The target was DNA N-6-adenine-methyltransferase.

Target sequence: MASKLKPKDNKFHKGNGNDGKHYWLTPDNLMKELNDEFKFDFDPCPYPKPEDFDGLTNEWGKSNYVNPPFGSIIHEGKKKGATAWVRKAIKENEKGKDVVFVFPIDKWILMMIKAGAEIRNLGDVKWLATEDKSEGKGTGRHIACFILKGKK

Starting binder: MSEESDRITAEALRRLIAEIPESDPPGYRYALRALAEALDEGGSVRSFLEEYNGPPGFRERMERDIRELLKRQ

In silico complex, binder last:
């Protein structure tokens, strides 16, 4: 039986540097389930991110999987958190694009409800650390999935 | 991905990016650009794909495109 490690070195909560800070990777089974349904062709919050990529500014794809950083980033000199990503998602959806937005529950959900998003509970997601693909603890994180379908 | 994929150059990837129709959604171009940048910095195709956690179709498409590039060399 493998030794039980305390999370003191906190691999499950570590930042990943400036561009990787608070980035958590989607487990393969969850990504496959969602992708089988939605056939994503864009990820506004990629890891690794190419130089000059800016998901808050760039045009998105037709079917978008949005897993924002689990904290704030600095964008154009200003601190930006989940609501910046939600506002962008709503604007892209207003252009006729599908958006699947996953994020821990917080005040931003009211914006998605007002926008008419379909809501799913993903349960306790075991996000993967960017450094080594190790699973986070998962427990205690309520992950909401909001779906904005493009108008046809 | 095989060891042969490490022969792919950033230049070959940039030519592939240029062949993608501008009317296509932009995401795959960005994924290939990230790979090309990783190679410029001394990384490898295998290492990049191991870390890649974007749309599943992009990883699979990169693997196919890389295999096709290797056949042409």
């Amino acid at each position: 039986m493998a030794s039980k490690l305390k999370p003191k070195d906190n691999k499950f909560h570590k930042g990943n540097g400036n561009d990787g800070k608070h980035y958590w990777l989607t487990p393969d089974n969850l990504m496959k389930e969602l992708n089988d349904e939605f056939k994503f062709d864009f990820d506004p919050c990629p890891y690794p991110k190419p130089e000059d990529f800016d998901g808050l500014t760039n045009e998105w794809g037709k079917s978008n999987y949005v897993n924002p950083p689990f904290g704030s980033i600095i964008h154009e000199g200003k601190k930006k958190g989940a609501t910046a990503w939600v506002r962008k998602a709503i604007k892209e959806n207003e252009k006729g694009k599908d958006v699947v937005f996953v994020f821990p529950i917080d005040k931003w959900i009211l914006m998605m409800i007002k926008a008419g998003a379909e809501i799913r509970n993903l349960g306790d997601v075991k996000w993967l650390a960017t450094e080594d693909k190790s699973e986070g603890k998962g427990t205690g994180r309520h992950i909401a999935c909001f779906i904005l379908k493009g108008k046809k | 991905m095989s060891e042969e994929s490490d022969r792919i150059t950033a230049e070959a990837l940039r030519r592939l990016i240029a062949e993608i129709p501008e009317s296509d959604p932009p995401g795959y171009r960005y994924a290939l650009r990230a790979l090309a940048e990783a190679l410029d910095e001394g990384g490898s195709v295998r290492s990049f794909l191991e870390e890649y956690n974007g749309p599943p179709g992009f990883r699979e498409r990169m693997e196919r495109d890389i295999r096709e590039l290797l056949k042409r060399q």

All structures and binding effects here are model predictions, and experiments might show something different.

The first candidate combined A34L and E37K in the binder's third helix. Both original residues rested against the target's P50, and E37 also met the target's E51, hydrogen bonding to its backbone. The pair was predicted to be highly detrimental to binding. No reliable pose emerged, so it was unclear whether the bulkier leucine or the reversed charge was responsible.

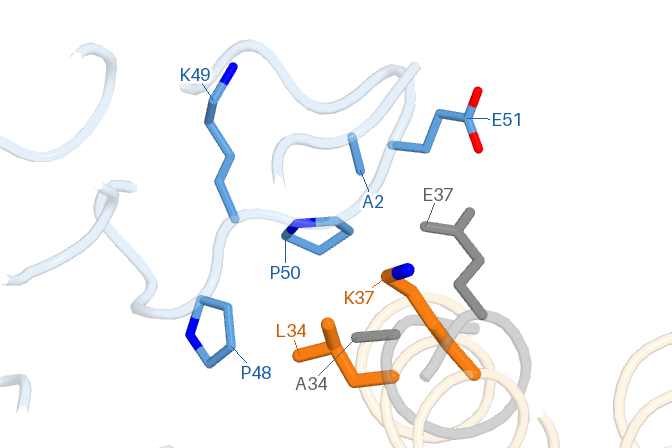
A34L and E37K near target P48, K49, P50 and E51, with old side chains gray, new ones orange and target residues blue. The close-ups each come from a single predicted structure, whose polar contacts are dashed; the description keeps to bonds found in a majority of the models.

N53T and P55R changed a binder loop, where N53 touched target L25 and hydrogen bonded to the backbone of T26, while P55 lay against target F40 and D43. With both in place, predicted affinity fell sharply. The binder had no convincing placement, perhaps because threonine could not reach the backbone or arginine fitted poorly in the proline's spot.

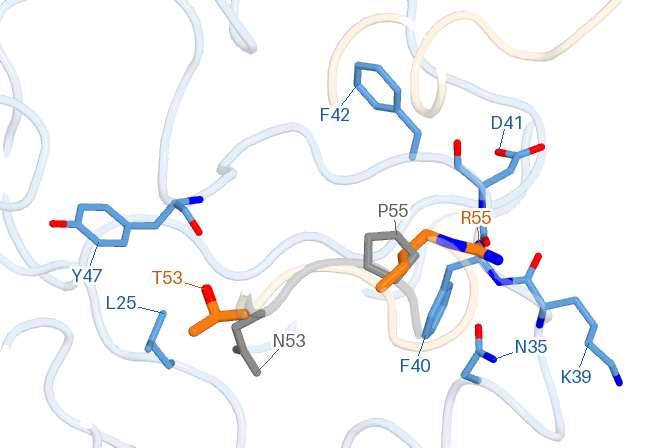
N53T and P55R overlaid on the earlier pose, near target L25, F40 and D41.

P26V replaced a loop proline nestled against target F42 and W60, and Y52E replaced a tyrosine that grazed target K133. This variant was expected to bind less tightly than the best design so far. It adopted a different pose, with V26 just brushing target I113 and E52 making no lasting contact. Losing the proline's fit against two aromatic rings may have contributed.

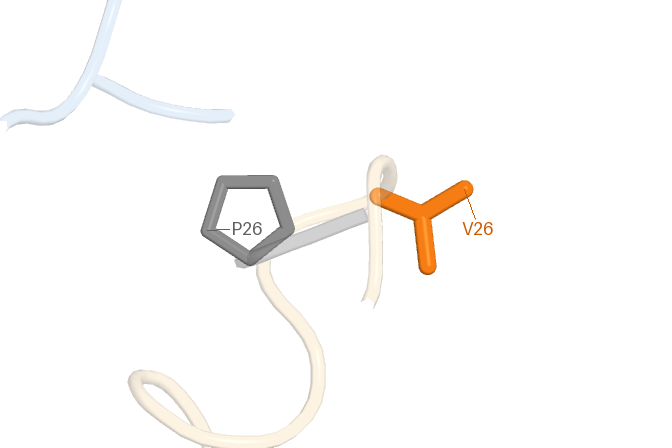
P26V with the old binder overlaid on the candidate's pose, and no target residue close enough to draw.

Next door in that loop, G27 lightly touched target D41 and F42. Introducing G27V brought a steep decline in modelled binding and left no trustworthy pose. Glycine allows close approaches and unusual backbone angles, and a branched valine probably interfered with one or both.

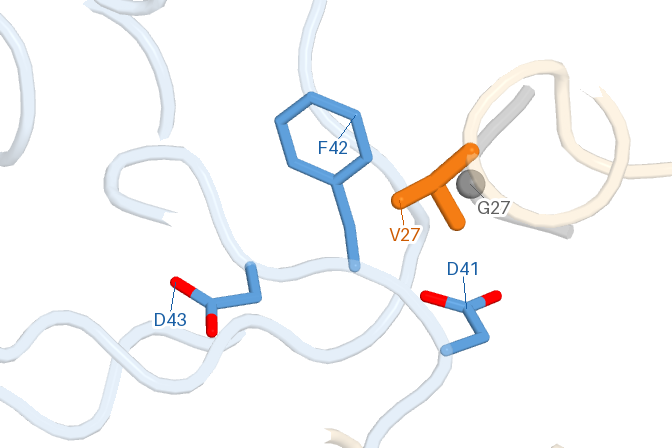
G27V beside target D41, F42 and D43.

Y52A, on its own, trimmed the loop tyrosine that skimmed target K133. Computationally, it bound unfavorably compared with the best design so far. The pose shifted and alanine held no steady contact. Since the tyrosine had touched so little of the target, its ring may have served to support the binder's own loop.

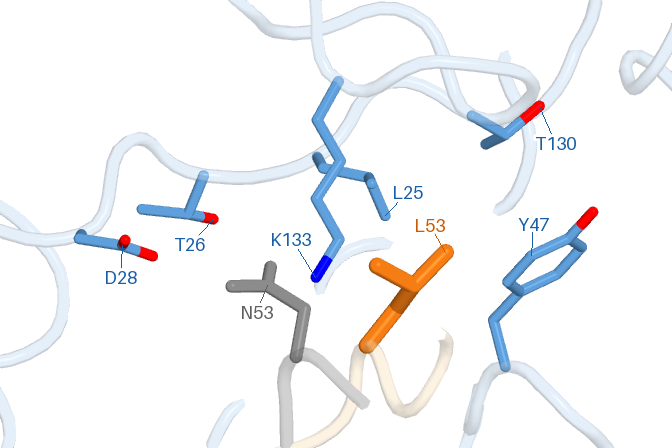
N53L near target L25, T26 and Y47.



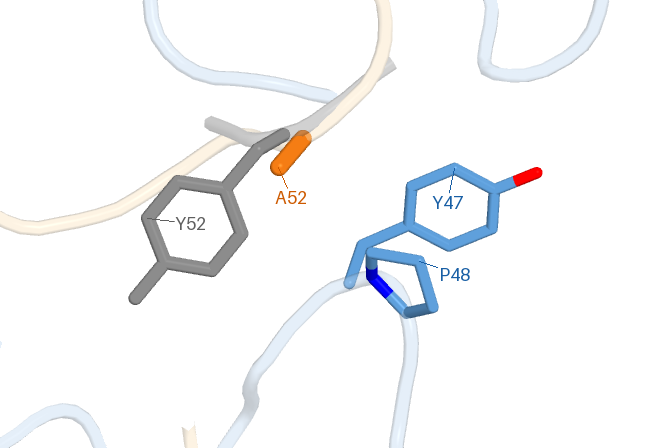
Y52A near target Y47 and P48.

A candidate tried just before Y52A had paired N53L, at the asparagine holding target L25 and T26, with F58Y, at a fifth-helix residue lying against target D41. As a result, much predicted affinity was lost, and no dependable pose remained. Leucine cannot form a side-chain hydrogen bond and tyrosine needs room for its hydroxyl, so either could have been at fault.

E37I removed the glutamate that met target P50 and E51, while E51Q changed the binder's own E51, which grazed target K133. Together they were predicted to be detrimental. I37 only brushed P50, and binder P25 lost target K62. A backbone hydrogen bond linked Q51 to K133, and binder R33 formed a salt bridge with target D52, but these apparently did not cover the losses.

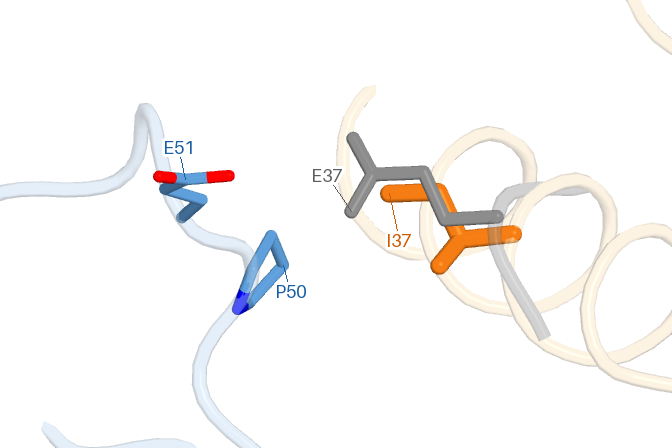
E37I beside target P50 and E51.

F48W enlarged a fourth-helix ring that leaned on target P48. Predicted affinity roughly held, and the mutation was not kept. Tryptophan made no stable target contact, suggesting that this patch contributed little.

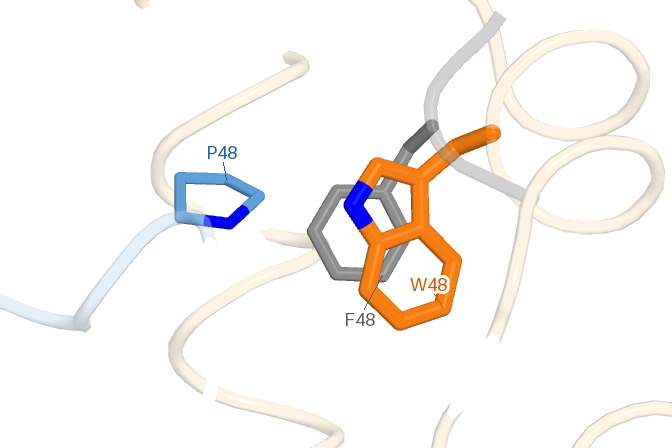
F48W beside target P48.

P56V altered a proline in the binder's fifth helix that sat against M31 and N35 of a target helix. The variant was expected to bind less tightly. Valine kept only N35, and binder P26 lost target W60, although binder R33 gained a salt bridge to target D52. Proline's rigid ring probably helped seat this end of the helix.

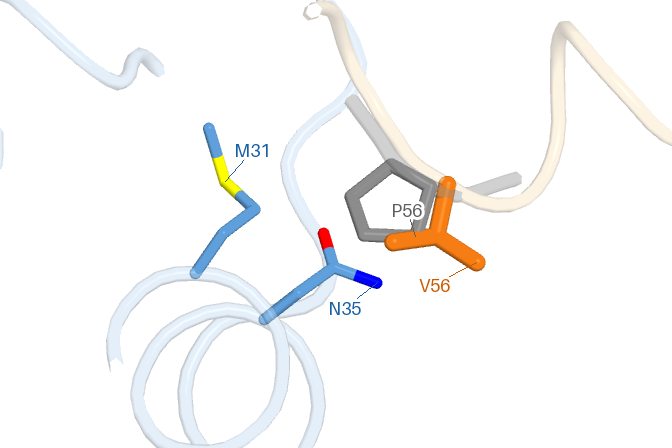
P56V beside target M31 and N35.

E50R reversed the charge of a fourth-helix residue that had a backbone hydrogen bond to target K133. Modelled binding improved, making this the best design so far. Arginine only grazed K133, so the contacts did not explain the gain.

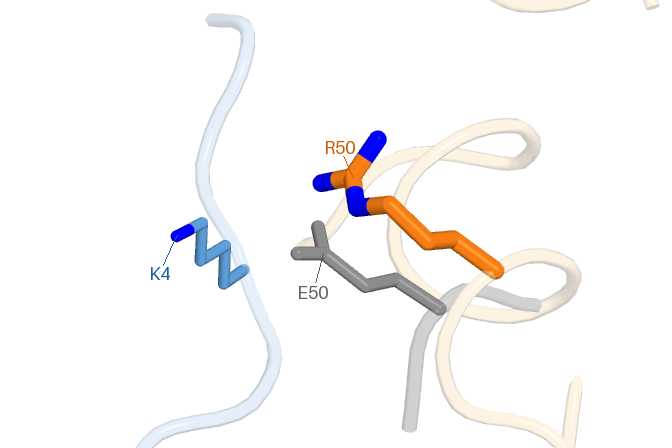
E50R near target K4.

With R50 carried forward, E37R and N53L changed the residues touching target P50 and E51, and target L25, respectively. Computed binding compared very unfavorably, with no credible pose. Both positions had featured in earlier setbacks, hinting that their original side chains mattered, though neither was changed alone.

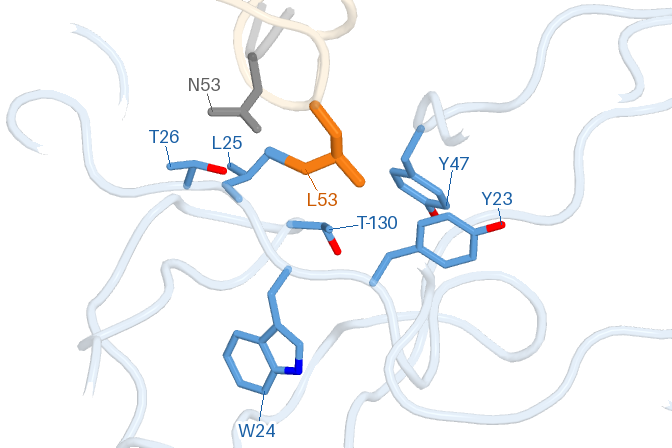
N53L near target W24, L25, T26 and Y47.

T9S removed a methyl group from a binder loop residue with no regular target contact. Predicted affinity was essentially neither gained nor lost, and T9 stayed. Serine also remained out of contact, which likely explained the indifference.

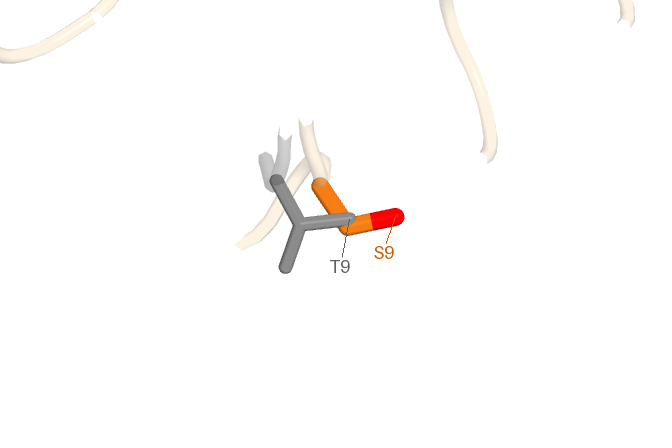
T9S, with no target residue close enough to draw.

S44L changed a loop serine without a steady target partner, and R50Y replaced the arginine skimming target K133. The combination was predicted to be very harmful. The binder could not be placed reliably, and the sparse original contacts offered no explanation.

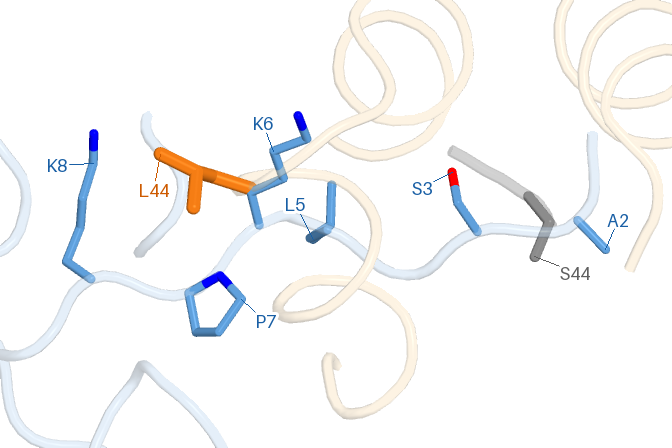
S44L overlaid on the earlier pose, near target L5, K6 and P7.

G43Y added a ring at a loop position that had no lasting contact, while P56I replaced the proline against target M31 and N35. Predicted affinity fell. In a shifted pose, Y43 brushed target L5 and I56 met target M31 and K32. Binder N53 gained a backbone hydrogen bond with target Y47, while binder E51 lost one to target K133. As with valine, a branched residue may have been a poor substitute for proline, though G43Y could share the blame.

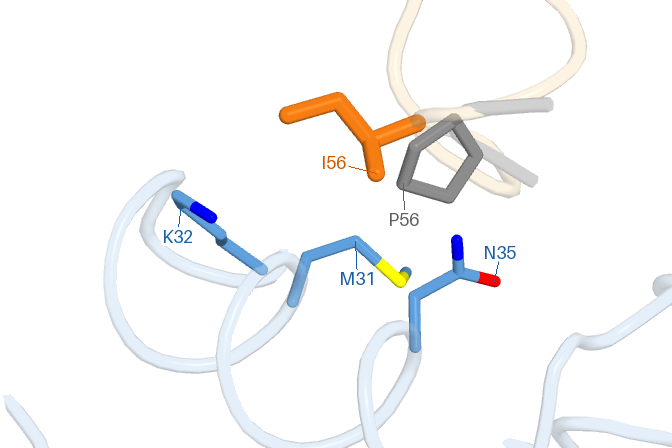
P56I beside target M31, K32 and N35.

F58N swapped the ring lying against target D41 for a small amide. This variant was expected to bind more tightly, and became the best design so far. The asparagine hydrogen bonded to D41's backbone, plausibly suiting that polar spot better than a greasy ring. Binder P26 and A34 also picked up target G61 and K49, respectively, and binder N53 paired backbones with target Y47, although binder E51 lost its bond to target K133.

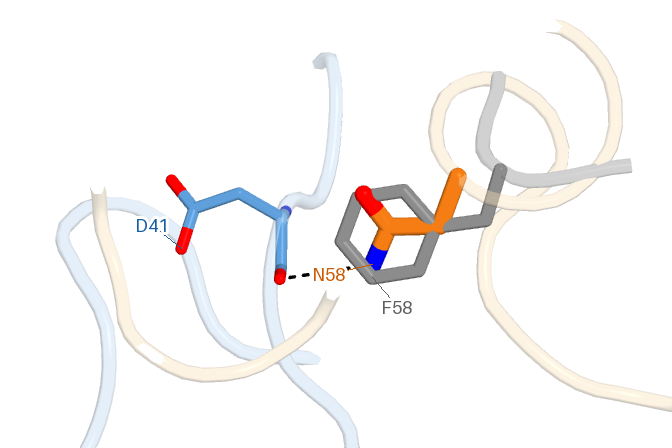
F58N beside target D41.

On that background, P26A shrank the proline now touching target F42, W60 and G61. Modelled binding declined. Alanine scarcely reached F42, and binder Y30, A34 and N53 lost their respective contacts with target P50, K49 and Y47. The proline's packing seemed to steady much of this pose.

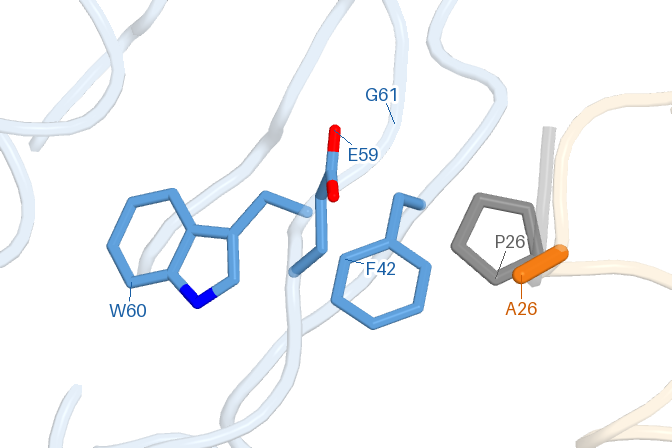
P26A near target F42, W60 and G61.

Y30N and E37L both changed the third helix. Y30 had nestled among target F42, P50 and F53 and hydrogen bonded to the target's N58, while E37 held target P50 and E51. Computationally, this candidate bound far less favorably and had no reliable pose. Losing aromatic packing and two hydrogen bonds at once was a plausible cause.

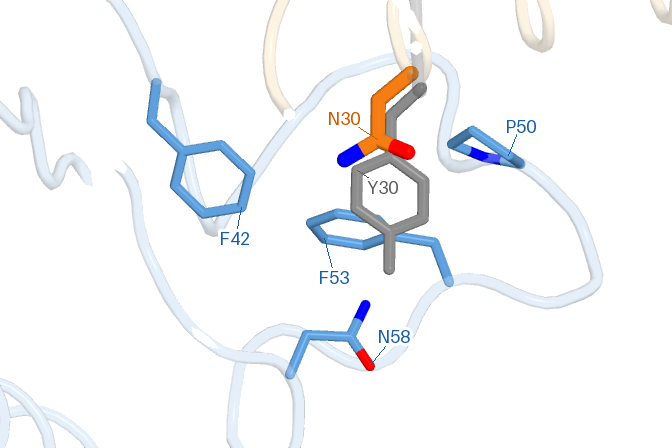
Y30N among target F42, P50, F53 and N58.

P26S again replaced the proline against target F42, W60 and G61, this time with G57A at a fifth-helix position lacking steady contact. Predicted affinity was gained, and both were kept. The pose shifted, with S26 against target D41 and A57 grazing target F40. Binder G27 formed a backbone-to-backbone hydrogen bond with D41, binder P55 also reached D41, and binder E51 regained its bond to target K133. In exchange, binder P25, Y30 and A34 let go of target D41, P50 and K49, respectively. Serine may have freed the loop to settle differently while alanine stabilized the helix, but neither could be credited alone.

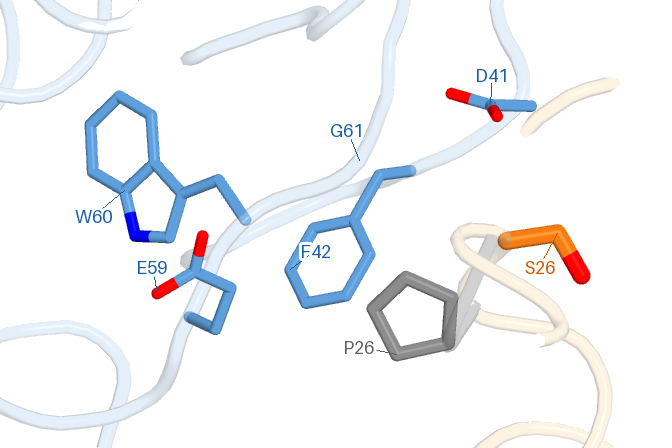
P26S near target D41, F42 and W60.

S44K and S47R put positive charges in a binder loop and the fourth helix, where neither serine had a lasting target contact. They were predicted to be strongly detrimental. No convincing pose emerged, and the contacts gave no reason why.

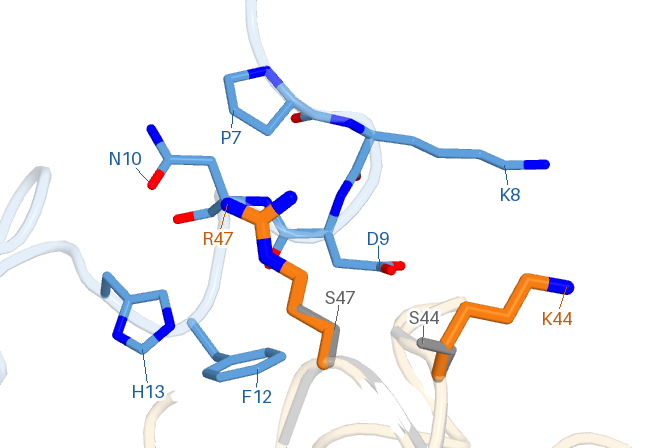
S44K and S47R overlaid on the earlier pose, near target K8, D9 and F12.

The best design overall carried P26S, E50R, G57A and F58N. Its interface was modelled with confidence, and it was predicted to bind far better than the starting binder.

Final binder: MSEESDRITAEALRRLIAEIPESDPSGYRYALRALAEALDEGGSVRSFLREYNGPPANRERMERDIRELLKRQ

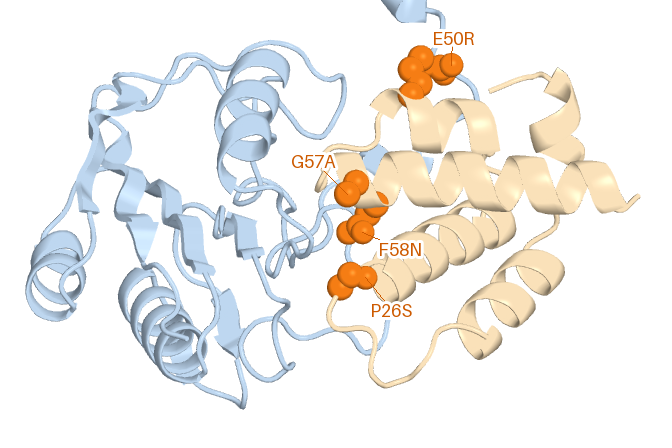
The final complex, with the target pale blue, the binder pale orange and the mutated side chains as orange spheres.

The predictions favored a binder that packs against the target's loops and hydrogen bonds to their backbone. Around target D41, that meant asparagine at binder position 58 and glycine at 27. Position 26 preferred proline to alanine, but serine did better still when paired with A57. Proline suited position 56, against target M31 and N35, and arginine was favored at 50 for unclear reasons.

The rest of the interface relied on an aromatic Y30 against target F42 and F53, a compact P55 against target F40 through D43, and polar E37 and N53 reaching the backbones of target E51 and T26. Evidence for these four came only from paired mutations. The predictions argued against removing those hydrogen bonding groups, putting branched side chains at binder positions 27 or 56, stripping the ring from Y52, or adding positive charges at 44 and 47 together.